Designing a minibinder against PTS sugar transporter subunit IIA

The target is PTS sugar transporter subunit IIA from Erysipelotrichales.

Target sequence: MESSIDLSKVFVKDAVVLDHEPFLNKDAMFDFMVDRFVQAGIVTDKQQYLDALQYREGLGSTYMGNFIALPHGKCDAVIQPGIGFCRCISPFQYESCGESGEVKYIFMLAIAGTQTGDEYMRVLAALAGLLAHYEFIDLVSKAKSYDEILEIIKEFKK

Starting binder sequence: KTKYQNLFAFLINEVRDEKHALNKKKMWDEVFKLFEKVKGWMTDKDRKDIFKEIKKLYGEVMKEVKEYLKRTGN

Structure prediction before any mutation:
């Protein structure tokens, strides 16, 4: 159970959005993505999870460089771990804890309040491991459907 | 900053923000496992710089673990 993570089981279909218009700013993107998690039943209280995201944003930047943002938040309103993904048609300006840059790919991680630190870090590290590879980003940049996103995640072994 | 420097700086900050010492240690273990997995794709400079920061973080974490164990009589 603890030795490896199948990330394809953590991605939330209703929170995977391809070819979205660029967002006005980070807060607009948060509002959109959290609505998707609520619709999926992963988040039971929109405002509580938005507050957790903003709390985390205050601790350090979630801008990862290379057009990638990895916002995340932990609270009791998250009833199971979930990853949302949004690919924008063109980048938008993402400001996070004093850092700013263009973002086109958003991976939002919802962390259940009951998750232990190692469970949470295992998911985050697995996702970060994929993002370390330009080939992975190239594949997700070209994906045409949720099923293709899942296949890319399942087949990417490096 | 390179993509590996960005990714590991991000993960190191996540460990630092954890409040419970034993949880910090478990999280550090996951960061180190990722480093071992991907270090072969890094430049020599990145690998050296990132390992230095991971090692520094280990010292910080283990100091907190040791203090926690003293407080709890373990």
């Amino acid at each position: 159970m603890e030795s490896s993570i199948d990330l394809s089981k953590v991605f939330v279909k209703d929170a995977v959005v391809l070819d979205h218009e660029p967002f006005l700013n980070k807060d607009a993107m948060f509002d959109f993505m959290v609505d998707r998690f609520v619709q999926a039943g992963i988040v039971t209280d929109k405002q509580q999870y938005l507050d957790a995201l903003q709390y985390r944003e205050g601790l350090g930047s979630t801008y990862m460089g290379n057009f990638i943002a990895l916002p995340h938040g932990k609270c009791d309103a998250v009833i199971q771990p979930g990853i949302g993904f949004c690919r924008c048609i063109s980048p938008f300006q993402y400001e996070s804890c004093g850092e700013s840059g263009e973002v086109k790919y958003i991976f939002m991680l919802a962390i259940a309040g009951t998750q232990t630190g190692d469970e949470y870090m295992r998911v985050l590290a697995a996702l970060a491991g994929l993002l370390a590879h330009y080939e992975f980003i190239d594949l997700v940049s070209k994906a045409k459907s949720y099923d293709e996103i899942l296949e890319i995640i399942k087949e990417f072994k490096k | 900053k390179t993509k590996y420097q960005n990714l590991f700086a991000f993960l190191i900050n996540e460990v630092r923000d954890e409040k419970h010492a034993l949880n910090k240690k478990k999280m550090w273990d996951e960061v180190f496992k990722l480093f071992e997995k991907v270090k072969g794709w890094m430049t020599d400079k990145d690998r050296k710089d990132i390992f230095k920061e991971i090692k520094k973080l280990y010292g910080e974490v283990m100091k907190e673990v040791k203090e926690y164990l003293k407080r709890t009589g373990n």

Every structure here is predicted, and every binding outcome is inferred from those structures rather than measured.

1. Problem: Leu7, in the binder's first helix, rests against the target's Met64 and Ala132. What does the substitution L7K do? Solution: It is predicted to weaken binding, so the starting design remains the running best. The variant cannot be placed reliably on the target, but a charged lysine probably suits these nonpolar neighbours poorly.

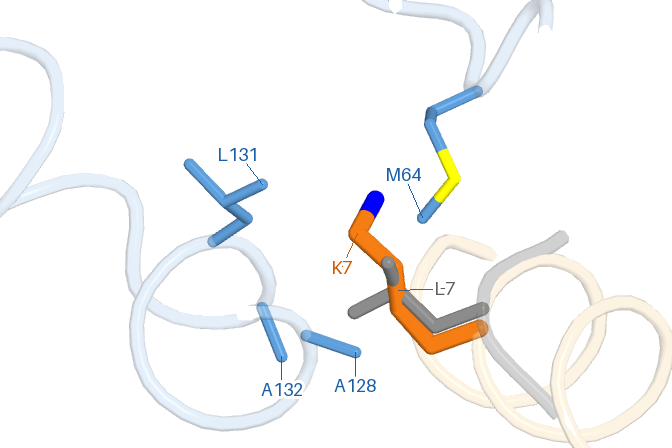
L7K beside target Met64, Ala128, Leu131 and Ala132, with the old side chain gray, the new one orange and target residues blue. Throughout, dashed lines are the polar contacts of just the one model drawn; the text counts only contacts that most of the models share.

2. Problem: Trp41, in the binder's second helix, touches target His133 and Lys158. How does W41A compare? Solution: Predicted binding is essentially unchanged, and the substitution is not kept. Alanine makes no consistent contact, and binder Leu7 loses target Ala132. The large ring appears to contribute little.

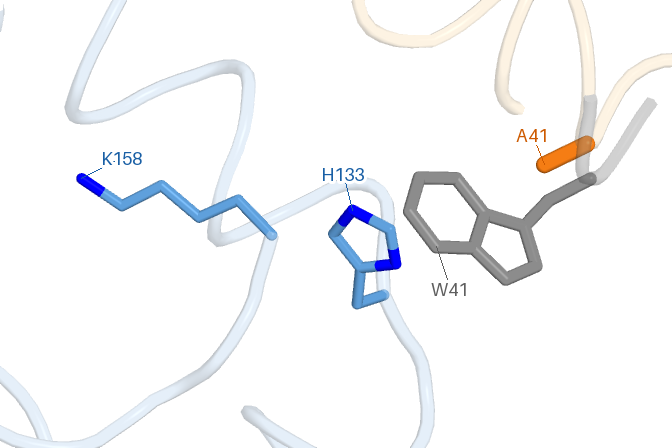
W41A with target His133 and Lys158.

3. Problem: Binder Leu11, in the first helix, lies against target Leu124. What follows from L11Q? Solution: The variant is a poorer predicted binder, and leucine stays. Its placement is too uncertain for contacts to be read. Glutamine is similar in size, so the likely cost is putting a polar amide into a hydrophobic contact.

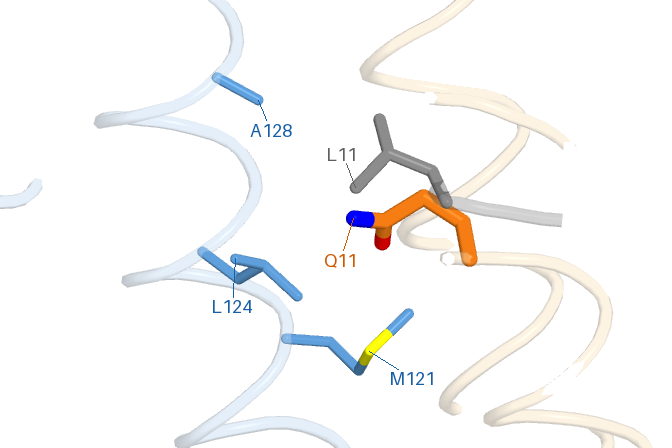
L11Q near target Met121, Leu124 and Ala128.

4. Problem: Leu34, in the binder's second helix, meets target Gly129. What is the effect of L34P? Solution: Predicted affinity stays about level, and the running best stands. Proline has no stable contact. Binder Leu11 gains target Met121, while binder Val31 loses it and binder Leu7 loses target Ala132. Proline usually disrupts helices, and these contacts do not explain why it is tolerated.

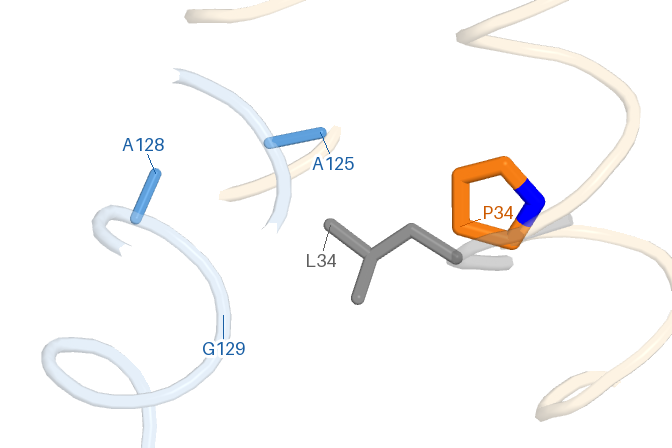
L34P beside target Ala125, Ala128 and Gly129.

5. Problem: Asn6, in the binder's first helix, hydrogen-bonds to the backbone of target Met64. How does N6G fare? Solution: Predicted binding is about the same, so asparagine stays. The binder shifts, leaving glycine only grazing target Arg56, Leu59 and Gly60, while binder Phe10 trades target Thr62 for Arg56. The rearrangement may offset the lost bond.

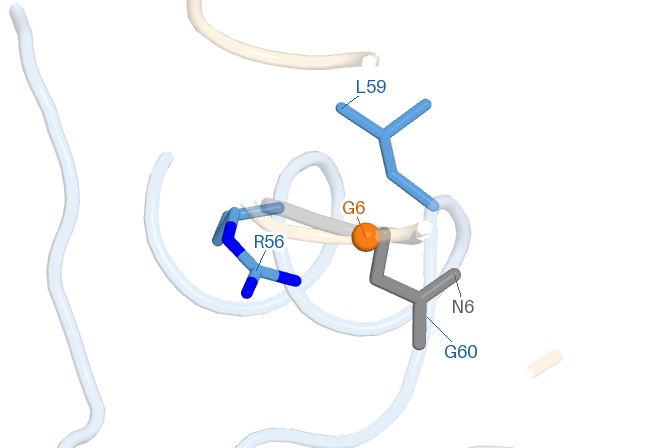
N6G near target Arg56, Leu59 and Gly60, with the old binder laid onto the new pose.

6. Problem: Binder Phe10, in the first helix, sits among target Thr62, Met64, Leu70, His72 and Leu124. What happens with F10W? Solution: Predicted affinity hardly moves, and the substitution is set aside. Tryptophan keeps all these partners except Thr62, and binder Glu30 loses its salt bridge to target Arg122. A larger ring seems to fit without adding anything.

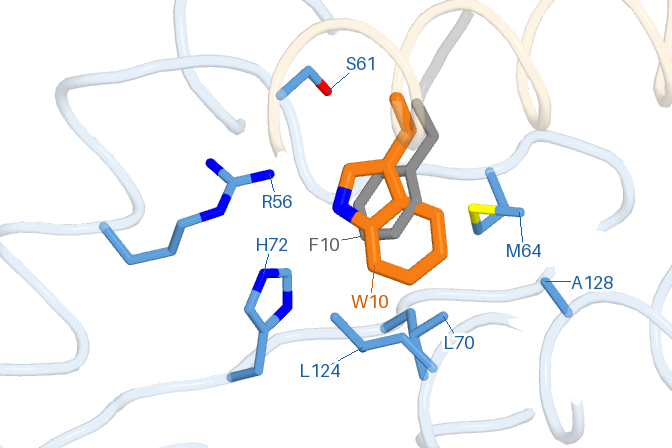
F10W among target Met64, Leu70, His72 and Leu124.

7. Problem: Met27, in the binder's second helix, contacts target Gly117, Tyr120 and Met121. What does M27H do? Solution: Predicted binding is reduced, and methionine is retained. No dependable bound arrangement emerges. Plausibly, a rigid, polar ring cannot follow this target helix as a flexible, nonpolar chain does.

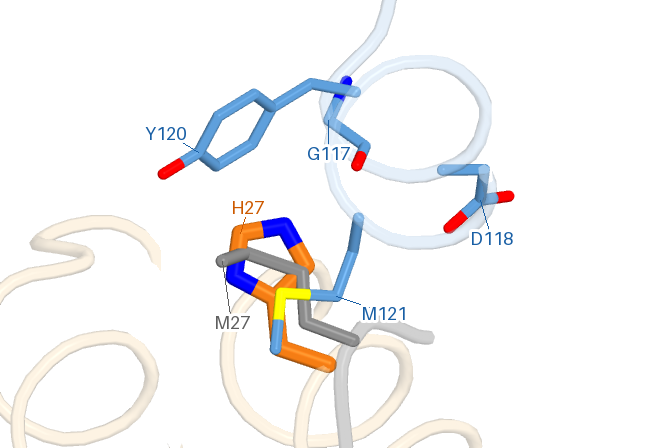
M27H with target Gly117, Asp118, Tyr120 and Met121.

8. Problem: Binder Leu11 still touches target Leu124 from the first helix. How does L11W compare with the running best? Solution: It is predicted to weaken binding and is dropped. The modelled complex is unreliable, so the reason is tentative: tryptophan is hydrophobic but may be too bulky for this space.

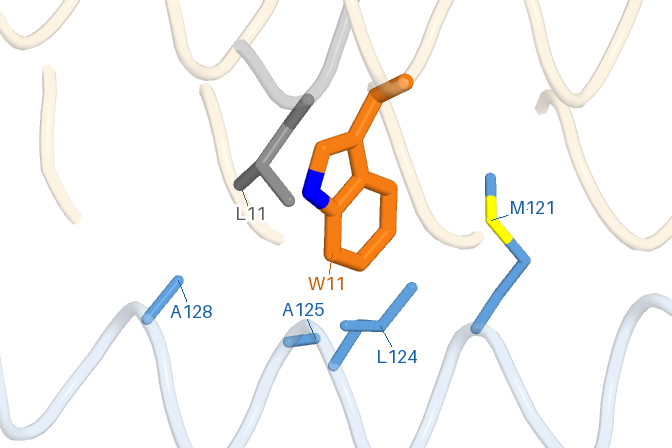
L11W near target Met121, Leu124, Ala125 and Ala128.

9. Problem: Lys3, early in the binder's first helix, touches target Ala132 and Tyr134 and hydrogen-bonds to the Ala132 backbone. What follows from K3Y? Solution: Predicted affinity increases greatly, making this the running best. Tyrosine lies against target Asn66, Ile68, Leu131 and Ala132 and hydrogen-bonds to the Leu131 backbone. Its ring probably fills the space between a target loop and helix better than lysine can. Among other shifts, binder Leu34 gains target Ala128, and binder Glu30 loses its salt bridge to target Arg122.

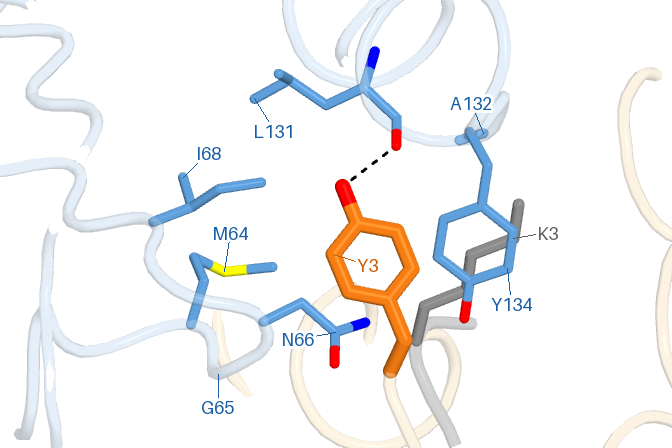
K3Y among target Asn66, Ile68, Leu131, Ala132 and Tyr134.

10. Problem: In the binder now carrying Tyr3, Lys26 of the second helix rests against target Asp118. What is the effect of K26H? Solution: Predicted affinity decreases, so lysine stays. Histidine still reaches Asp118, but binder Met27, Leu34 and Val38 lose target Asp118, Ala128 and Ala132, respectively. Being mostly neutral, histidine probably gives up an attraction to the acidic aspartate.

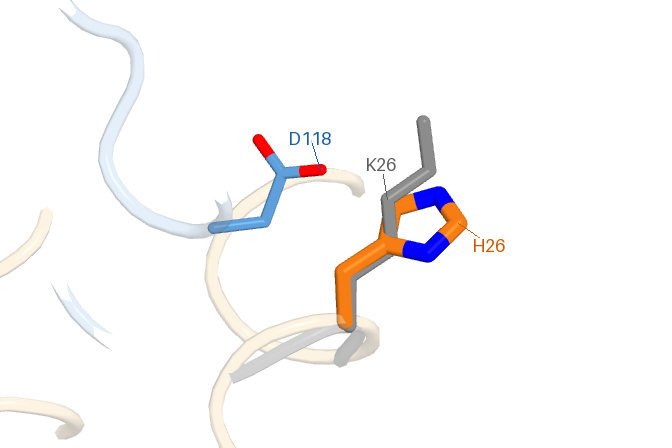
K26H beside target Asp118.

11. Problem: K26Y replaces the same binder lysine next to target Asp118. How does it fare? Solution: This is a far poorer predicted binder and is not kept. Tyrosine also touches Asp118, and nothing else changes, so the contacts alone do not explain the drop. Loss of the positive charge may.

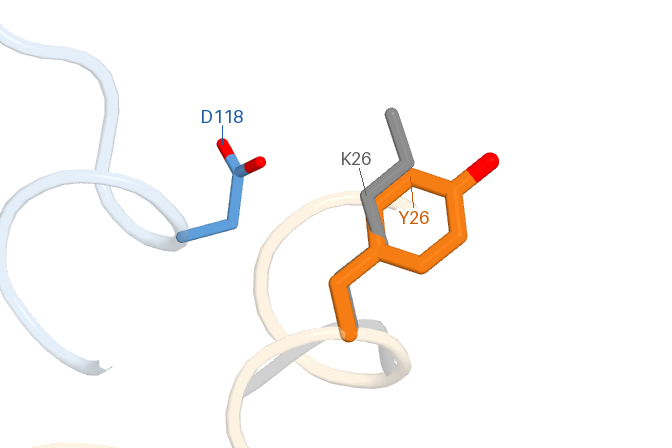
K26Y beside target Asp118.

12. Problem: What happens when K26W puts tryptophan where binder Lys26 meets target Asp118? Solution: Predicted binding is sharply reduced, and the running best stands. Tryptophan touches target Asp118 and Arg122, and binder Lys37 gains a hydrogen bond to the backbone of target Lys158. Added contacts apparently cannot replace a flexible, positive side chain here.

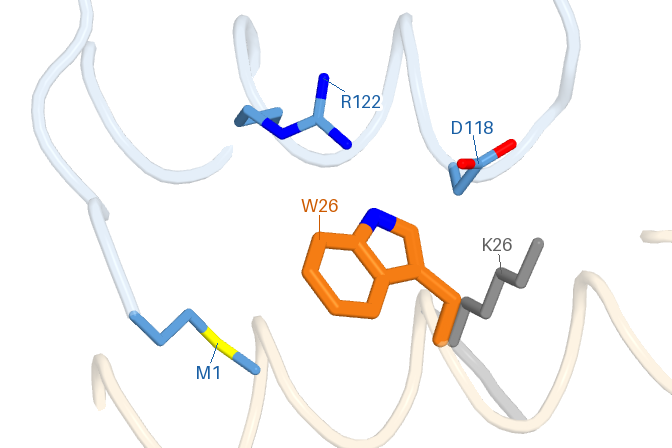
K26W with target Met1, Asp118 and Arg122.

13. Problem: Binder Met27, in the second helix, now lies against target Gly117, Asp118 and Met121. What does M27N do? Solution: It is predicted to weaken binding, so methionine remains. Asparagine keeps only Met121, and binder Val31 loses its contact with that residue. As with histidine, a polar side chain seems a poor replacement for methionine's nonpolar reach.

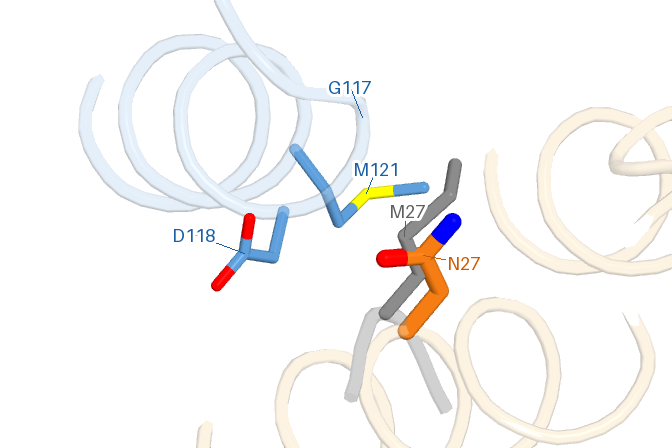
M27N near target Gly117, Asp118 and Met121.

14. Problem: Glu14, in the binder's first helix, forms a salt bridge with target Arg56 and hydrogen bonds with target His72 and Tyr120. How does E14V compare? Solution: Predicted binding is improved, and Val14 joins Tyr3 in the running best. Valine gives up those polar bonds and nestles against target Tyr120, Met121 and Leu124, while binder Leu34 gains target Ala125. Glutamate's bonds may not have repaid the cost of burying a charge beside this hydrophobic patch.

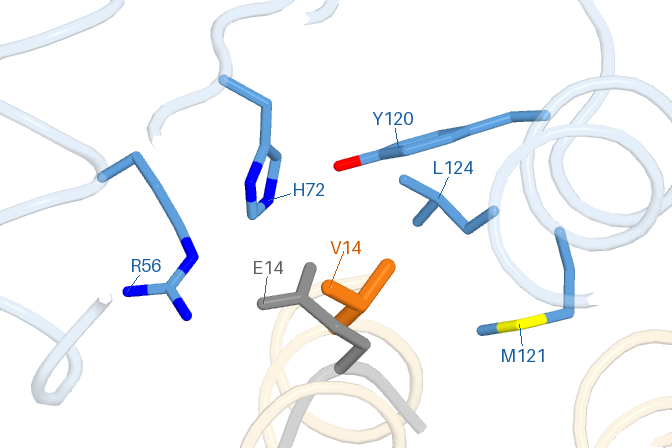
E14V among target Arg56, His72, Tyr120, Met121 and Leu124.

15. Problem: Binder Phe10, one helical turn from Val14, now contacts target Met64, Leu70, His72 and Leu124. What follows from F10I? Solution: The variant is a better predicted binder and becomes the running best. Isoleucine touches target Thr62 and Leu70, and its backbone hydrogen-bonds to target Arg56. Binder Leu7 regains target Met64, and binder Leu11 gains target Met121. The smaller side chain may let the whole helix seat more snugly.

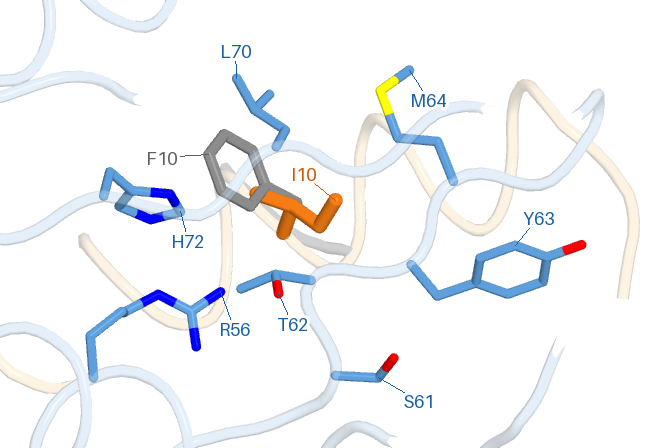
F10I among target Arg56, Thr62, Met64, Leu70 and His72.

16. Problem: Binder Asn6, in the first helix, both touches target Met64 and hydrogen-bonds to its backbone. What is the effect of N6I? Solution: Predicted affinity decreases steeply, and asparagine stays. Isoleucine touches Met64 without the bond, and binder Tyr3 loses target Gly65. Glycine also lacked the bond yet was tolerated in an earlier design, so the trouble may be a branched, nonpolar group crowding the loop's polar backbone.

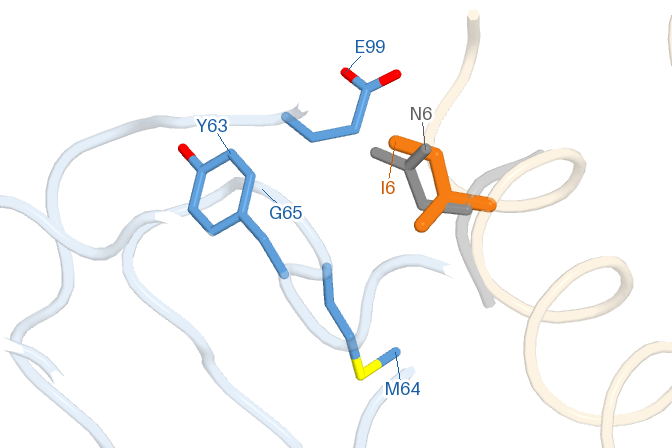
N6I near target Tyr63, Met64, Gly65 and Glu99.

17. Problem: Tyr4, in the binder's first helix, leans on target Ala132 and hydrogen-bonds to its backbone. How does Y4W fare? Solution: Predicted binding is effectively unchanged, so tyrosine is kept. Tryptophan holds the contact but not the bond, and binder Val38 loses target Ala132. The bond seems dispensable when another aromatic ring occupies the site.

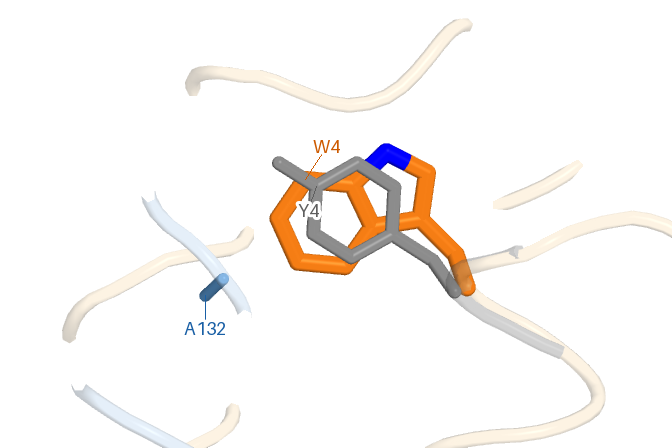
Y4W beside target Ala132.

18. Problem: Binder Trp41, in the second helix, now touches only target His133. What does W41S do? Solution: It leaves predicted affinity much as it was and is not carried forward. Serine just brushes His133. Together with the alanine in round 2, this suggests a peripheral position.

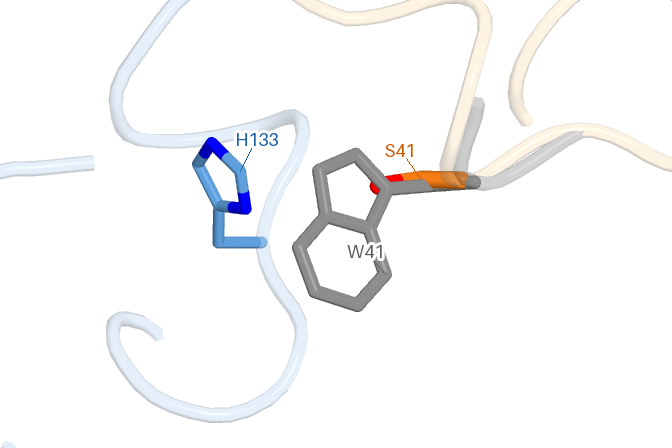
W41S beside target His133.

19. Problem: With Tyr3, Ile10 and Val14 in the binder's first helix, its Leu11 contacts target Met121, Leu124 and Ala128. What does L11W do in this setting? Solution: Predicted binding is greatly reduced, and leucine stays. Tryptophan keeps those partners and adds target Ala125, but binder Ile10 loses its backbone bond to target Arg56. Binder Leu7 and Val31 also lose target Ala132 and Met121, respectively. The bulky ring probably wedges neighbouring contacts apart.

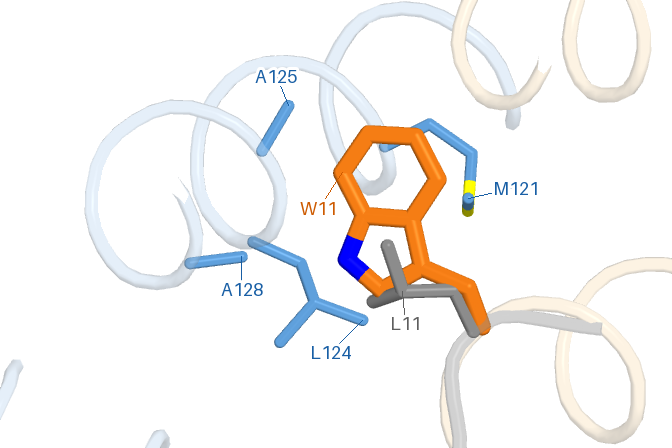
L11W among target Met121, Leu124, Ala125 and Ala128.

The best design overall is that of round 15, which carries K3Y, F10I and E14V. It is a far better predicted binder than the start, and its interface is modelled with confidence.

Final binder sequence: KTYYQNLFAILINVVRDEKHALNKKKMWDEVFKLFEKVKGWMTDKDRKDIFKEIKKLYGEVMKEVKEYLKRTGN

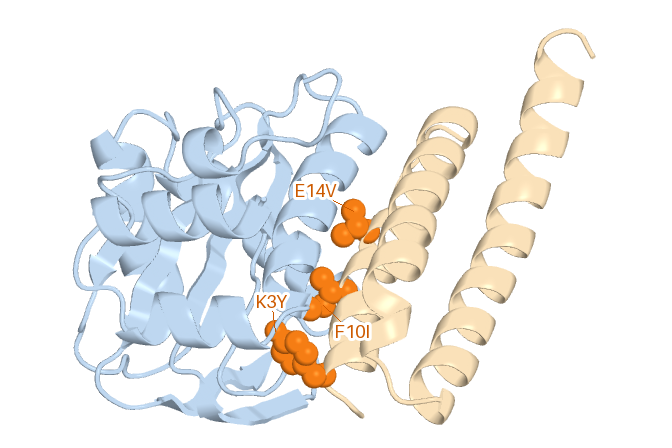
The final complex, with the target pale blue, the binder pale orange and the side chains that differ from the start as orange spheres.

The predictions favor a first helix with a closely fitted, largely hydrophobic face. At binder position 3, they strongly prefer tyrosine to lysine, placing a ring between the target's Met64 to Ile68 loop and Leu131. Leucines at binder positions 7 and 11 cover target Met64, Met121, Leu124, Ala128 and Ala132. Compact, branched side chains suit binder positions 10 and 14, with isoleucine facing target Thr62 and Leu70, and valine facing target Tyr120, Met121 and Leu124. Binder Asn6 supplies a polar partner for the target's Met64 backbone.

On the second helix, the predictions favor a positive lysine at position 26 beside target Asp118, and a flexible, nonpolar methionine at 27 against target Gly117 and Met121. Binder positions 34 and 41, like position 4 in the first helix, tolerate the substitutions tried.

For predicted binding, the choices to avoid in the binder are lysine at 7, a polar or oversized residue at 11, isoleucine at 6, aromatic rings at 26 and polar replacements at 27. Fit appears to matter more than added contact, since none of the tryptophan substitutions improves predicted binding.